The target, a BadM/Rrf2 family transcriptional regulator from the Bacteroidota/Chlorobiota group, poses a problem of mixed chemistry. Its site sets lysines and other polar side chains among hydrophobic ones, beside a glycine-rich loop with exposed backbone. A binder has to cover the greasy parts while accommodating the charges around them.

Target sequence: MLLSKSCVYGLRATLLLASYQNGGYTSIKDLSNKLDISFHFLTKILQQLTAAELLESMKGPKGGVRLSGESSDITLREVVIAIDGPDIFTECVLGLPGCGSEKPCPMHAMWAETRDDIEQMLQTTSLEDMSKEGMEQDLRITADGHFVWGEP

Starting binder: SEEIIEEMKEALKNADDEEYEEVFMRYILRALEEGIDISAFRDELLDFYEANFDEMSEAQKDMFEDAMELYFYYGDDDEEDLIDFIERYLER

A model of the two together, with the target as the first chain:
């Protein structure tokens, strides 16, 4: 898979949070249940998103997480970088250091073009864009498709 | 500091369902009073949970997750607030 498992779940979590319209906080346990992913795996992902300032939390027994800003202002690229780091968009596909700067690998030109197209798509797509598309067309974000957009 | 975390892990492995939450809370309080960073402590506990998940009862999983969720919402700058919360919780 081109995106890491953590990144895939991070995208699912942030898209689910973007679909909530009331600005309320959602507990980690609720997210884990709605997305059908393990609590410990989700919690580690949410730590990365919070450290990147894409999420904020509320303290106390009724606490939870939410997007730190408007879903229209957060790109898919920002979520990917928060979890996998920026190197995913610059690394050589063959793992060779300095590829393209001094002596490129045989795949450099083709991979660079494809990678740049992927990065461009992620950079020009907001969480709002994708959550709106999911709600308007009743698309799925879980394997079974039972998720209801916009309901905490 | 590292000794407290290891003691907690052993105590949690040996605790029954009735005492599990109190054991958890008392060790957290001890660690905070000794100056252990909340974020470092949280990471150690998440790794423990992953490693011991299949051996824990459903009650212990629920209690662990509730406690971890609560502590997730406190940052390193919020240690006094967390200590106050735990102390009041233990007094009930």
């Amino acid at each position: 898979m081109l995106l890491s498992k953590s990144c895939v779940y991070g995208l699912r979590a942030t898209l689910l949070l973007a679909s909530y319209q009331n600005g309320g906080y959602t507990s980690i346990k609720d997210l884990s249940n709605k997305l059908d992913i393990s609590f410990h795996f989700l919690t580690k992902i949410l730590q990365q998103l919070t450290a990147a300032e894409l999420l904020e939390s509320m303290k106390g027994p009724k606490g939870g997480v939410r997007l730190s800003g408007e879903s229209s202002d957060i790109t898919l690229r920002e979520v990917v970088i928060a979890i996998d780091g920026p190197d995913i968009f610059t690394e050589c596909v063959l793992g060779l250091p300095g590829c393209g700067s001094e002596k490129p690998c045989p795949m450099h030109a083709m991979w660079a073009e494809t990678r740049d197209d992927i990065e461009q798509m992620l950079q020009t797509t907001s969480l709002e864009d994708m959550s709106k598309e999911g709600m308007e067309q009743d698309l799925r974000i879980t394997a079974d498709g039972h998720f209801v957009w916009g309901e905490p | 500091s590292e000794e407290i975390i290891e003691e907690m892990k052993e105590a949690l492995k040996n605790a029954d369902d009735e005492e599990y939450e109190e054991v958890f809370m008392r060790y957290i309080l001890r660690a905070l009073e000794e100056g252990i960073d909340i974020s470092a402590f949280r990471d150690e506990l998440l790794d423990f949970y992953e490693a011991n998940f299949d051996e824990m009862s459903e009650a212990q999983k629920d209690m662990f997750e509730d406690a971890m969720e609560l502590y997730f919402y406190y940052g390193d700058d919020d240690e006094e607030d967390l200590i106050d919360f735990i102390e009041r919780y233990l007094e009930r």

All structures and changes in binding described here were computed from modelled interfaces, and none was measured. Each variant was compared with the template, the best design up to that point. Substitutions always refer to the binder.

## Variant 1: position 65

Glu65 to Asp gave a large predicted loss. Glu65, on binder helix 4, had rested against the target's Lys29 and Phe39, and the variant could not be placed reliably. Aspartate keeps the charge but is a methylene shorter, so reach probably mattered.

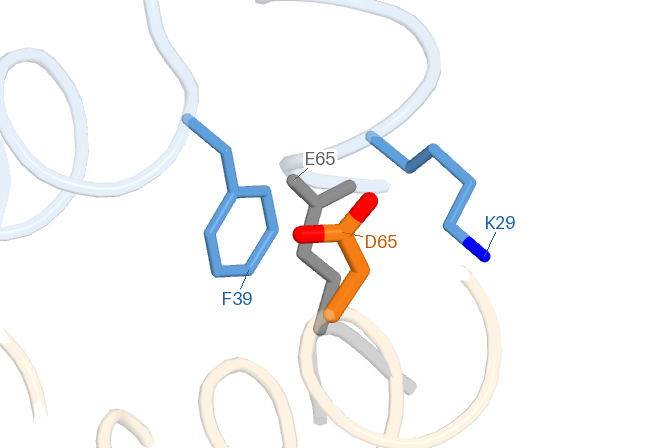
Glu65 to Asp near target Lys29 and Phe39, with the old side chain gray, the new one orange and target residues blue. The close-ups each come from a single predicted structure, whose polar contacts are dashed; the text goes by what most predictions agree on, which may be fewer bonds.

## Variant 2: positions 69 and 73

Glu69 to Ile with Tyr73 to Leu was strongly disfavored by the calculation. Both original side chains had hydrogen-bonded to the backbone of target Ile28, and Tyr73 had also lain along the stretch from Ser57 to Gly64. Neither replacement can make such a bond, but with no dependable pose the blame could not be divided.

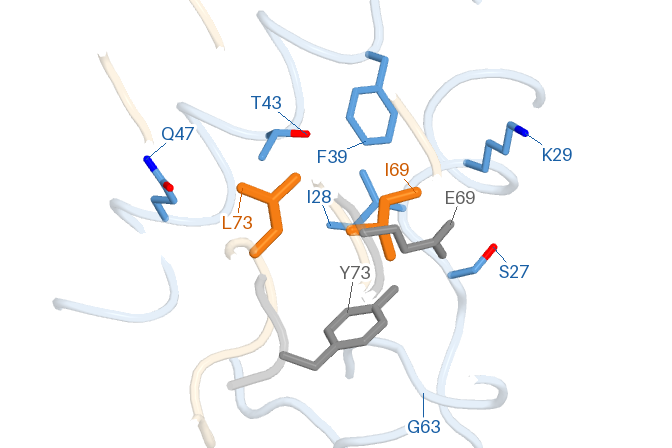
Glu69 to Ile and Tyr73 to Leu, laid onto the template's pose near target Ile28, Lys29, Phe39 and Gly63.

## Variant 3: positions 50, 69 and 74

Predicted affinity fell steeply with Glu50 to Ile, Glu69 to Tyr and Tyr74 to Asp. The original residues had touched the target at His40, around Ile28 and at Lys59, respectively. The binding mode became uncertain, leaving the cause unresolved.

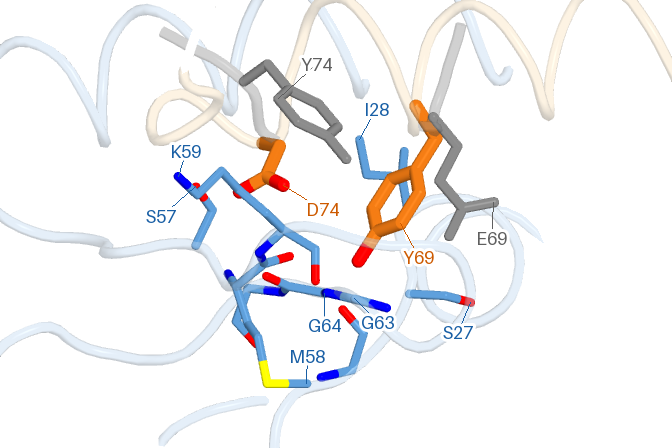
Glu69 to Tyr and Tyr74 to Asp, laid onto the template's pose near target Ile28 and Lys59.

## Variant 4: position 65

Glu65 to His was predicted to be very harmful, and no trustworthy complex emerged. A rigid, mostly neutral ring may be a poor substitute for a flexible acid between the target's Lys29 and Phe39.

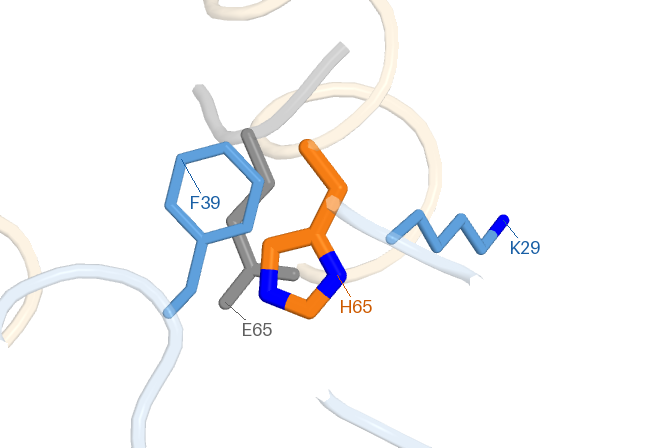
Glu65 to His beside target Lys29 and Phe39.

## Variant 5: position 42

Arg42 to Leu brought a predicted gain. On helix 3, a hydrogen bond to target Gln47 gave way to nonpolar contact with the same residue, while binder Tyr73 lost touch with target Met58. Removing a positive charge near a lysine-rich surface may have helped. Leu42 entered the template.

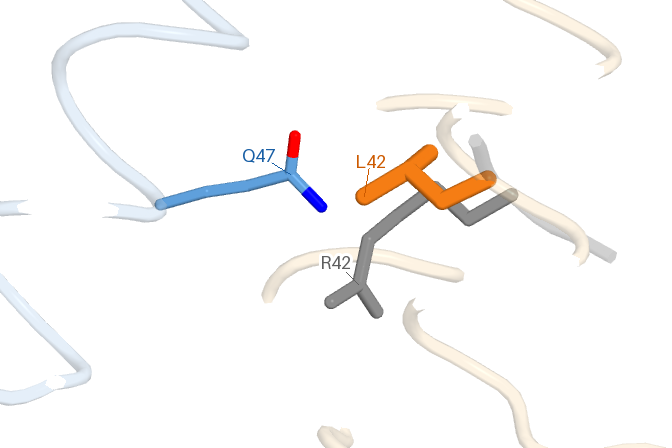
Arg42 to Leu beside target Gln47.

## Variant 6: positions 46 and 62

Leu46 to Tyr with Asp62 to Asn produced a large predicted loss. Leu46 had nestled against target His40, Thr43 and Lys44, whereas tyrosine met Phe39 and His40. Asn62 gave up the salt bridge to target Lys29, and binder Asp47 lost its bridge to Lys44. Added bulk and lost charge could both have contributed.

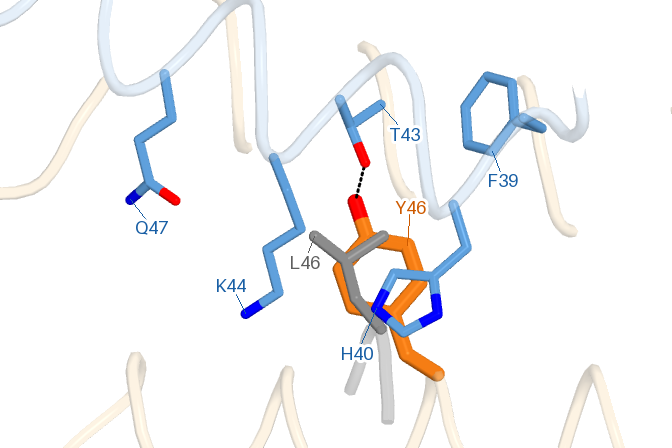
Leu46 to Tyr among target Phe39, His40, Thr43 and Lys44.

## Variant 7: position 65

With Glu65 to Met, predicted affinity fell, though less than with Asp or His. Methionine preserved the contacts with target Lys29 and Phe39. This suggested that a long, unbranched chain supplied the fit, and that glutamate's charge added something near the lysine.

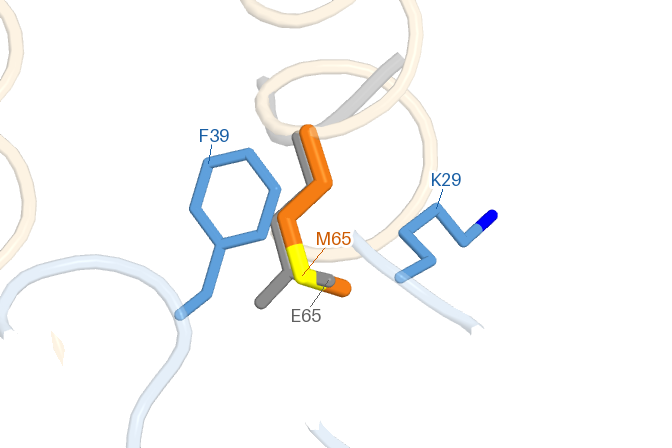
Glu65 to Met beside target Lys29 and Phe39.

## Variant 8: positions 69 and 85

The calculation favored Glu69 to Ser together with Phe85 to Tyr. Serine only grazed target Ile28, Lys29 and Phe39, surrendering glutamate's hydrogen bonds to the backbone of the first two. On helix 5, Tyr85 lay against target Pro61 as phenylalanine had. The contacts did not explain the gain, although burying a carboxylate may have been costly. Both substitutions were kept.

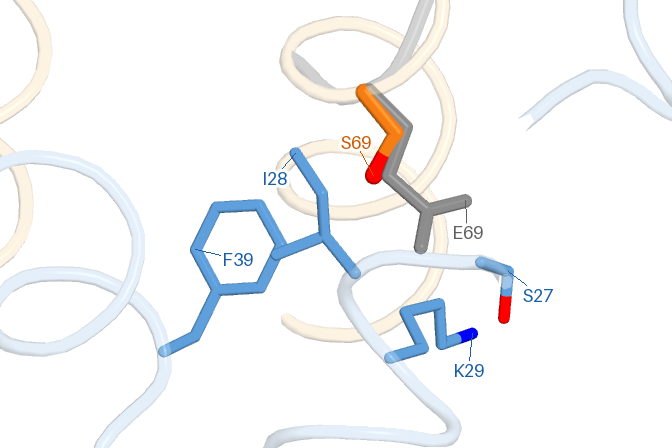
Glu69 to Ser near target Ile28, Lys29 and Phe39.

## Variant 9: positions 45, 70 and 89

Leu45 to Met, Leu70 to Ile and Tyr89 to Trp were together predicted to be harmless, with no real gain. Positions 45 and 89 had no persistent target contact before or after. Ile70 kept target Pro61 but no longer reached Gly60. The template stayed unchanged.

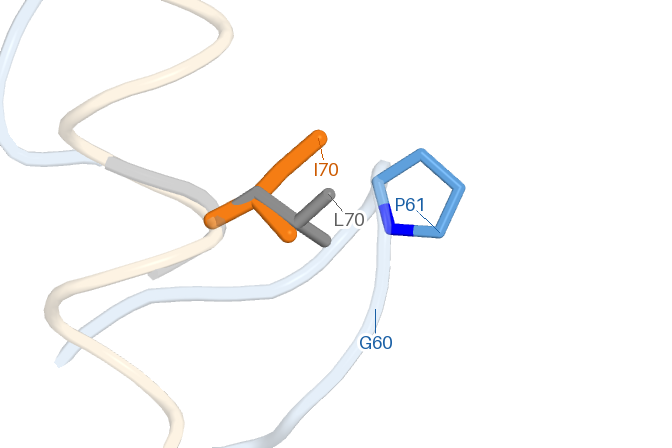
Leu70 to Ile beside target Gly60 and Pro61.

## Variant 10: positions 70 and 86

Pairing Leu70 to Ile with Ile86 to Thr was heavily disfavored by the calculation. Ile70 again kept only target Pro61. Despite new contacts elsewhere, binder Phe72 left target Leu46 and Val65, and Leu42 left Gln47. Since Ile70 had been tolerated in variant 9, suspicion fell on Thr86, which made no steady target contact but may have weakened the binder's own packing.

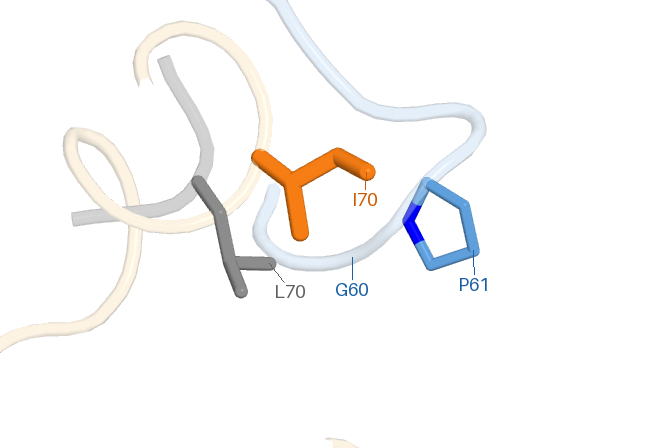
Leu70 to Ile, from the variant also carrying Thr86, near target Gly60 and Pro61.

## Variant 11: positions 65 and 78

A large predicted loss followed Glu65 to Tyr with Asp78 to Glu, and the pose became unreliable. Asp78, in a binder loop, had formed a salt bridge with target Lys59, and its replacement kept the charge. Given the earlier results at position 65, the bulky tyrosine seemed the likelier cause.

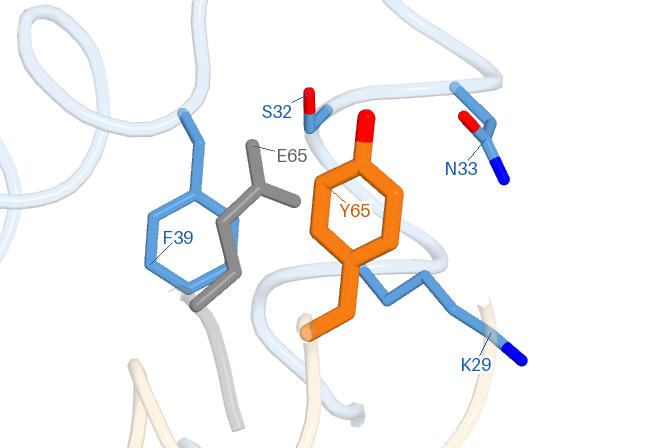
Glu65 to Tyr near target Lys29, Ser32, Asn33 and Phe39.

## Variant 12: position 46

Leu46 to Glu sharply lowered predicted affinity. Glutamate formed a hydrogen bond to target His40 and a salt bridge to Lys44, but lost leucine's packing against Thr43 and Lys44. Binder Asp47 lost its own bridge to Lys44, and Leu42 and Asp43 disengaged from target Gln47. The new polar bonds, including some from Tyr73, apparently could not replace a snug hydrophobic contact.

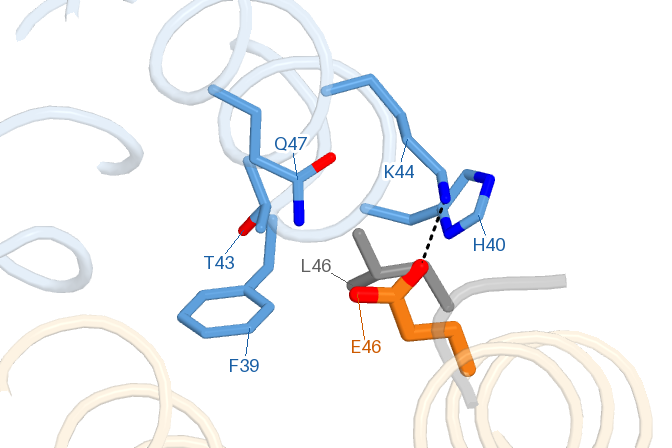
Leu46 to Glu among target His40, Thr43, Lys44 and Gln47.

## Variant 13: positions 42 and 50

Leu42 to Pro with Glu50 to Tyr was predicted to be severely harmful, leaving no credible pose. The original residues had contacted target Gln47 and His40, respectively. Proline may have distorted helix 3, though the tyrosine's effect could not be separated.

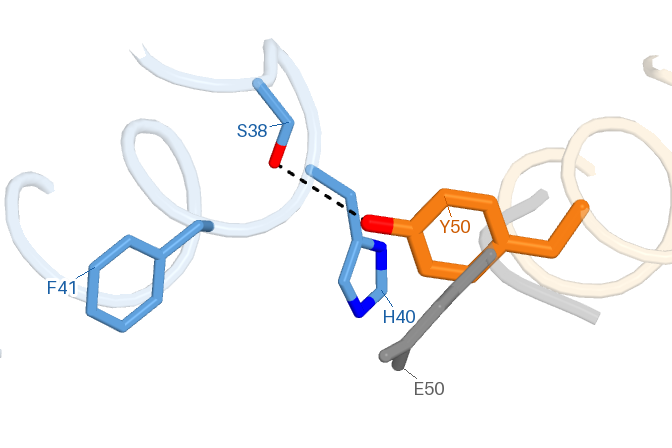
Glu50 to Tyr near target Ser38, His40 and Phe41.

## Variant 14: positions 39, 42 and 74

Ser39 to Arg, Leu42 to Ile and Tyr74 to Phe caused a steep drop in predicted affinity. Arg39, like serine, only brushed target Gln47, and Ile42 lost steady contact with it. Phe74 retained target Lys59 but not Gly60. Thinner packing at both places, or the added positive charge, could have been responsible.

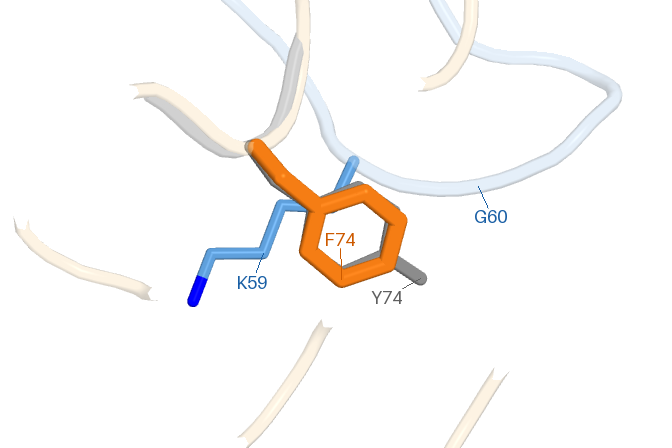
Tyr74 to Phe beside target Lys59 and Gly60.

## Variant 15: positions 47, 65 and 78

The calculation strongly disfavored Asp47 to Glu, Glu65 to Ile and Asp78 to Tyr, and found no convincing arrangement. The aspartates had paired with target Lys44 and Lys59. Tyr78 removed one of those charges, while Ile65 put a short, branched chain where length seemed to count.

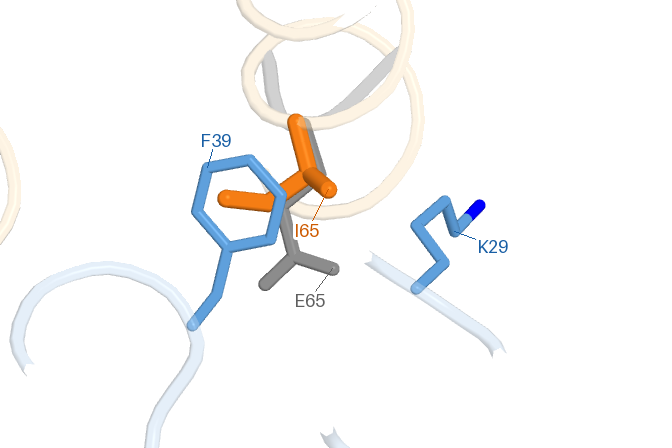
Glu65 to Ile, laid onto the template's pose near target Lys29 and Phe39.

## Variant 16: positions 68, 71 and 81

Predicted affinity rose with Met68 to Ala, Tyr71 to Val and Asp81 to Glu. Ala68 still touched target Phe39, Glu81 kept the salt bridge to Lys59, and position 71 remained without steady target contact. Binder Tyr73 and Tyr74 gained hydrogen bonds to the backbone of target Gly63 and Gly60, respectively, while Asp43 lost its bond to Gln47 and Phe72 left Thr43. The binder may have settled better against the loop, though no single substitution could be credited. All three were kept.

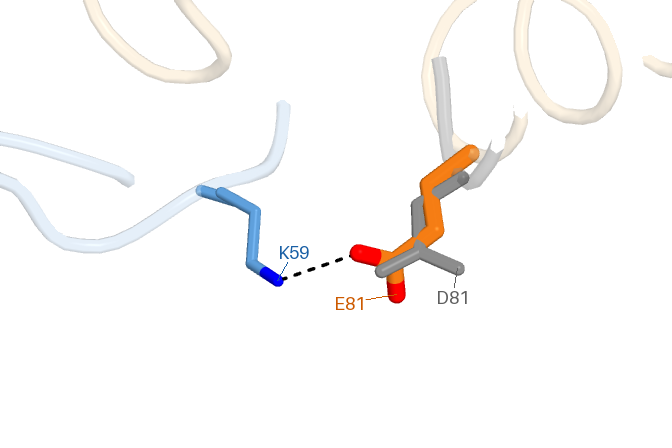
Asp81 to Glu beside target Lys59.

## What the target wants

Variant 16 was the best design overall, with a confidently modelled interface and a large predicted gain over the start. It carried Leu42, Ala68, Ser69, Val71, Glu81 and Tyr85.

Final binder: SEEIIEEMKEALKNADDEEYEEVFMRYILRALEEGIDISAFLDELLDFYEANFDEMSEAQKDMFEDAASLVFYYGDDDEEELIDYIERYLER

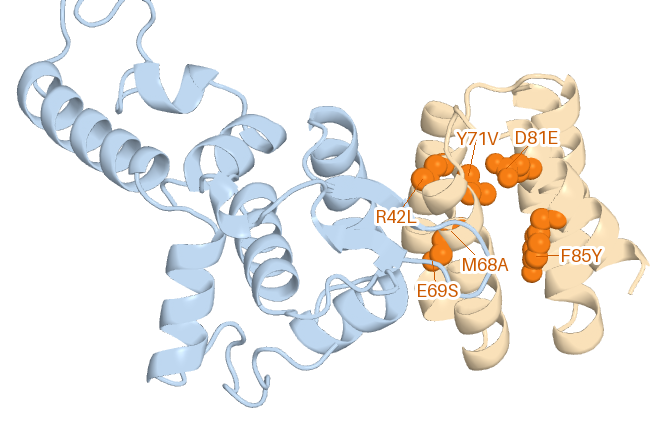
The final complex, with the target pale blue, the binder pale orange and side chains that differ from the start as orange spheres.

The predictions favored hydrophobic packing flanked by acids. On the binder, Leu42 covered Gln47, Leu46 fitted the target helix from Phe39 to Lys44, and Phe72 met the target's Ile28, Leu46 and Val65. Tyr73 and Tyr74 supplied rings and backbone hydrogen bonds along the glycine-rich loop, with Leu70 and Tyr85 against target Pro61. Acids faced the target's lysines: Asp47 at Lys44, Asp62 and Asp66 at Lys29, and Asp78 and Glu81 at Lys59.

Single substitutions gave the firmest evidence, favoring leucine over arginine at binder position 42, leucine over glutamate at 46, and glutamate over Asp, His or Met at 65. Small residues at 68 and 69 were favored only in combinations. Less directly, the predictions argued against proline in helix 3, a polar residue at 86, and stripping away the interface tyrosines or the acids that met the lysines.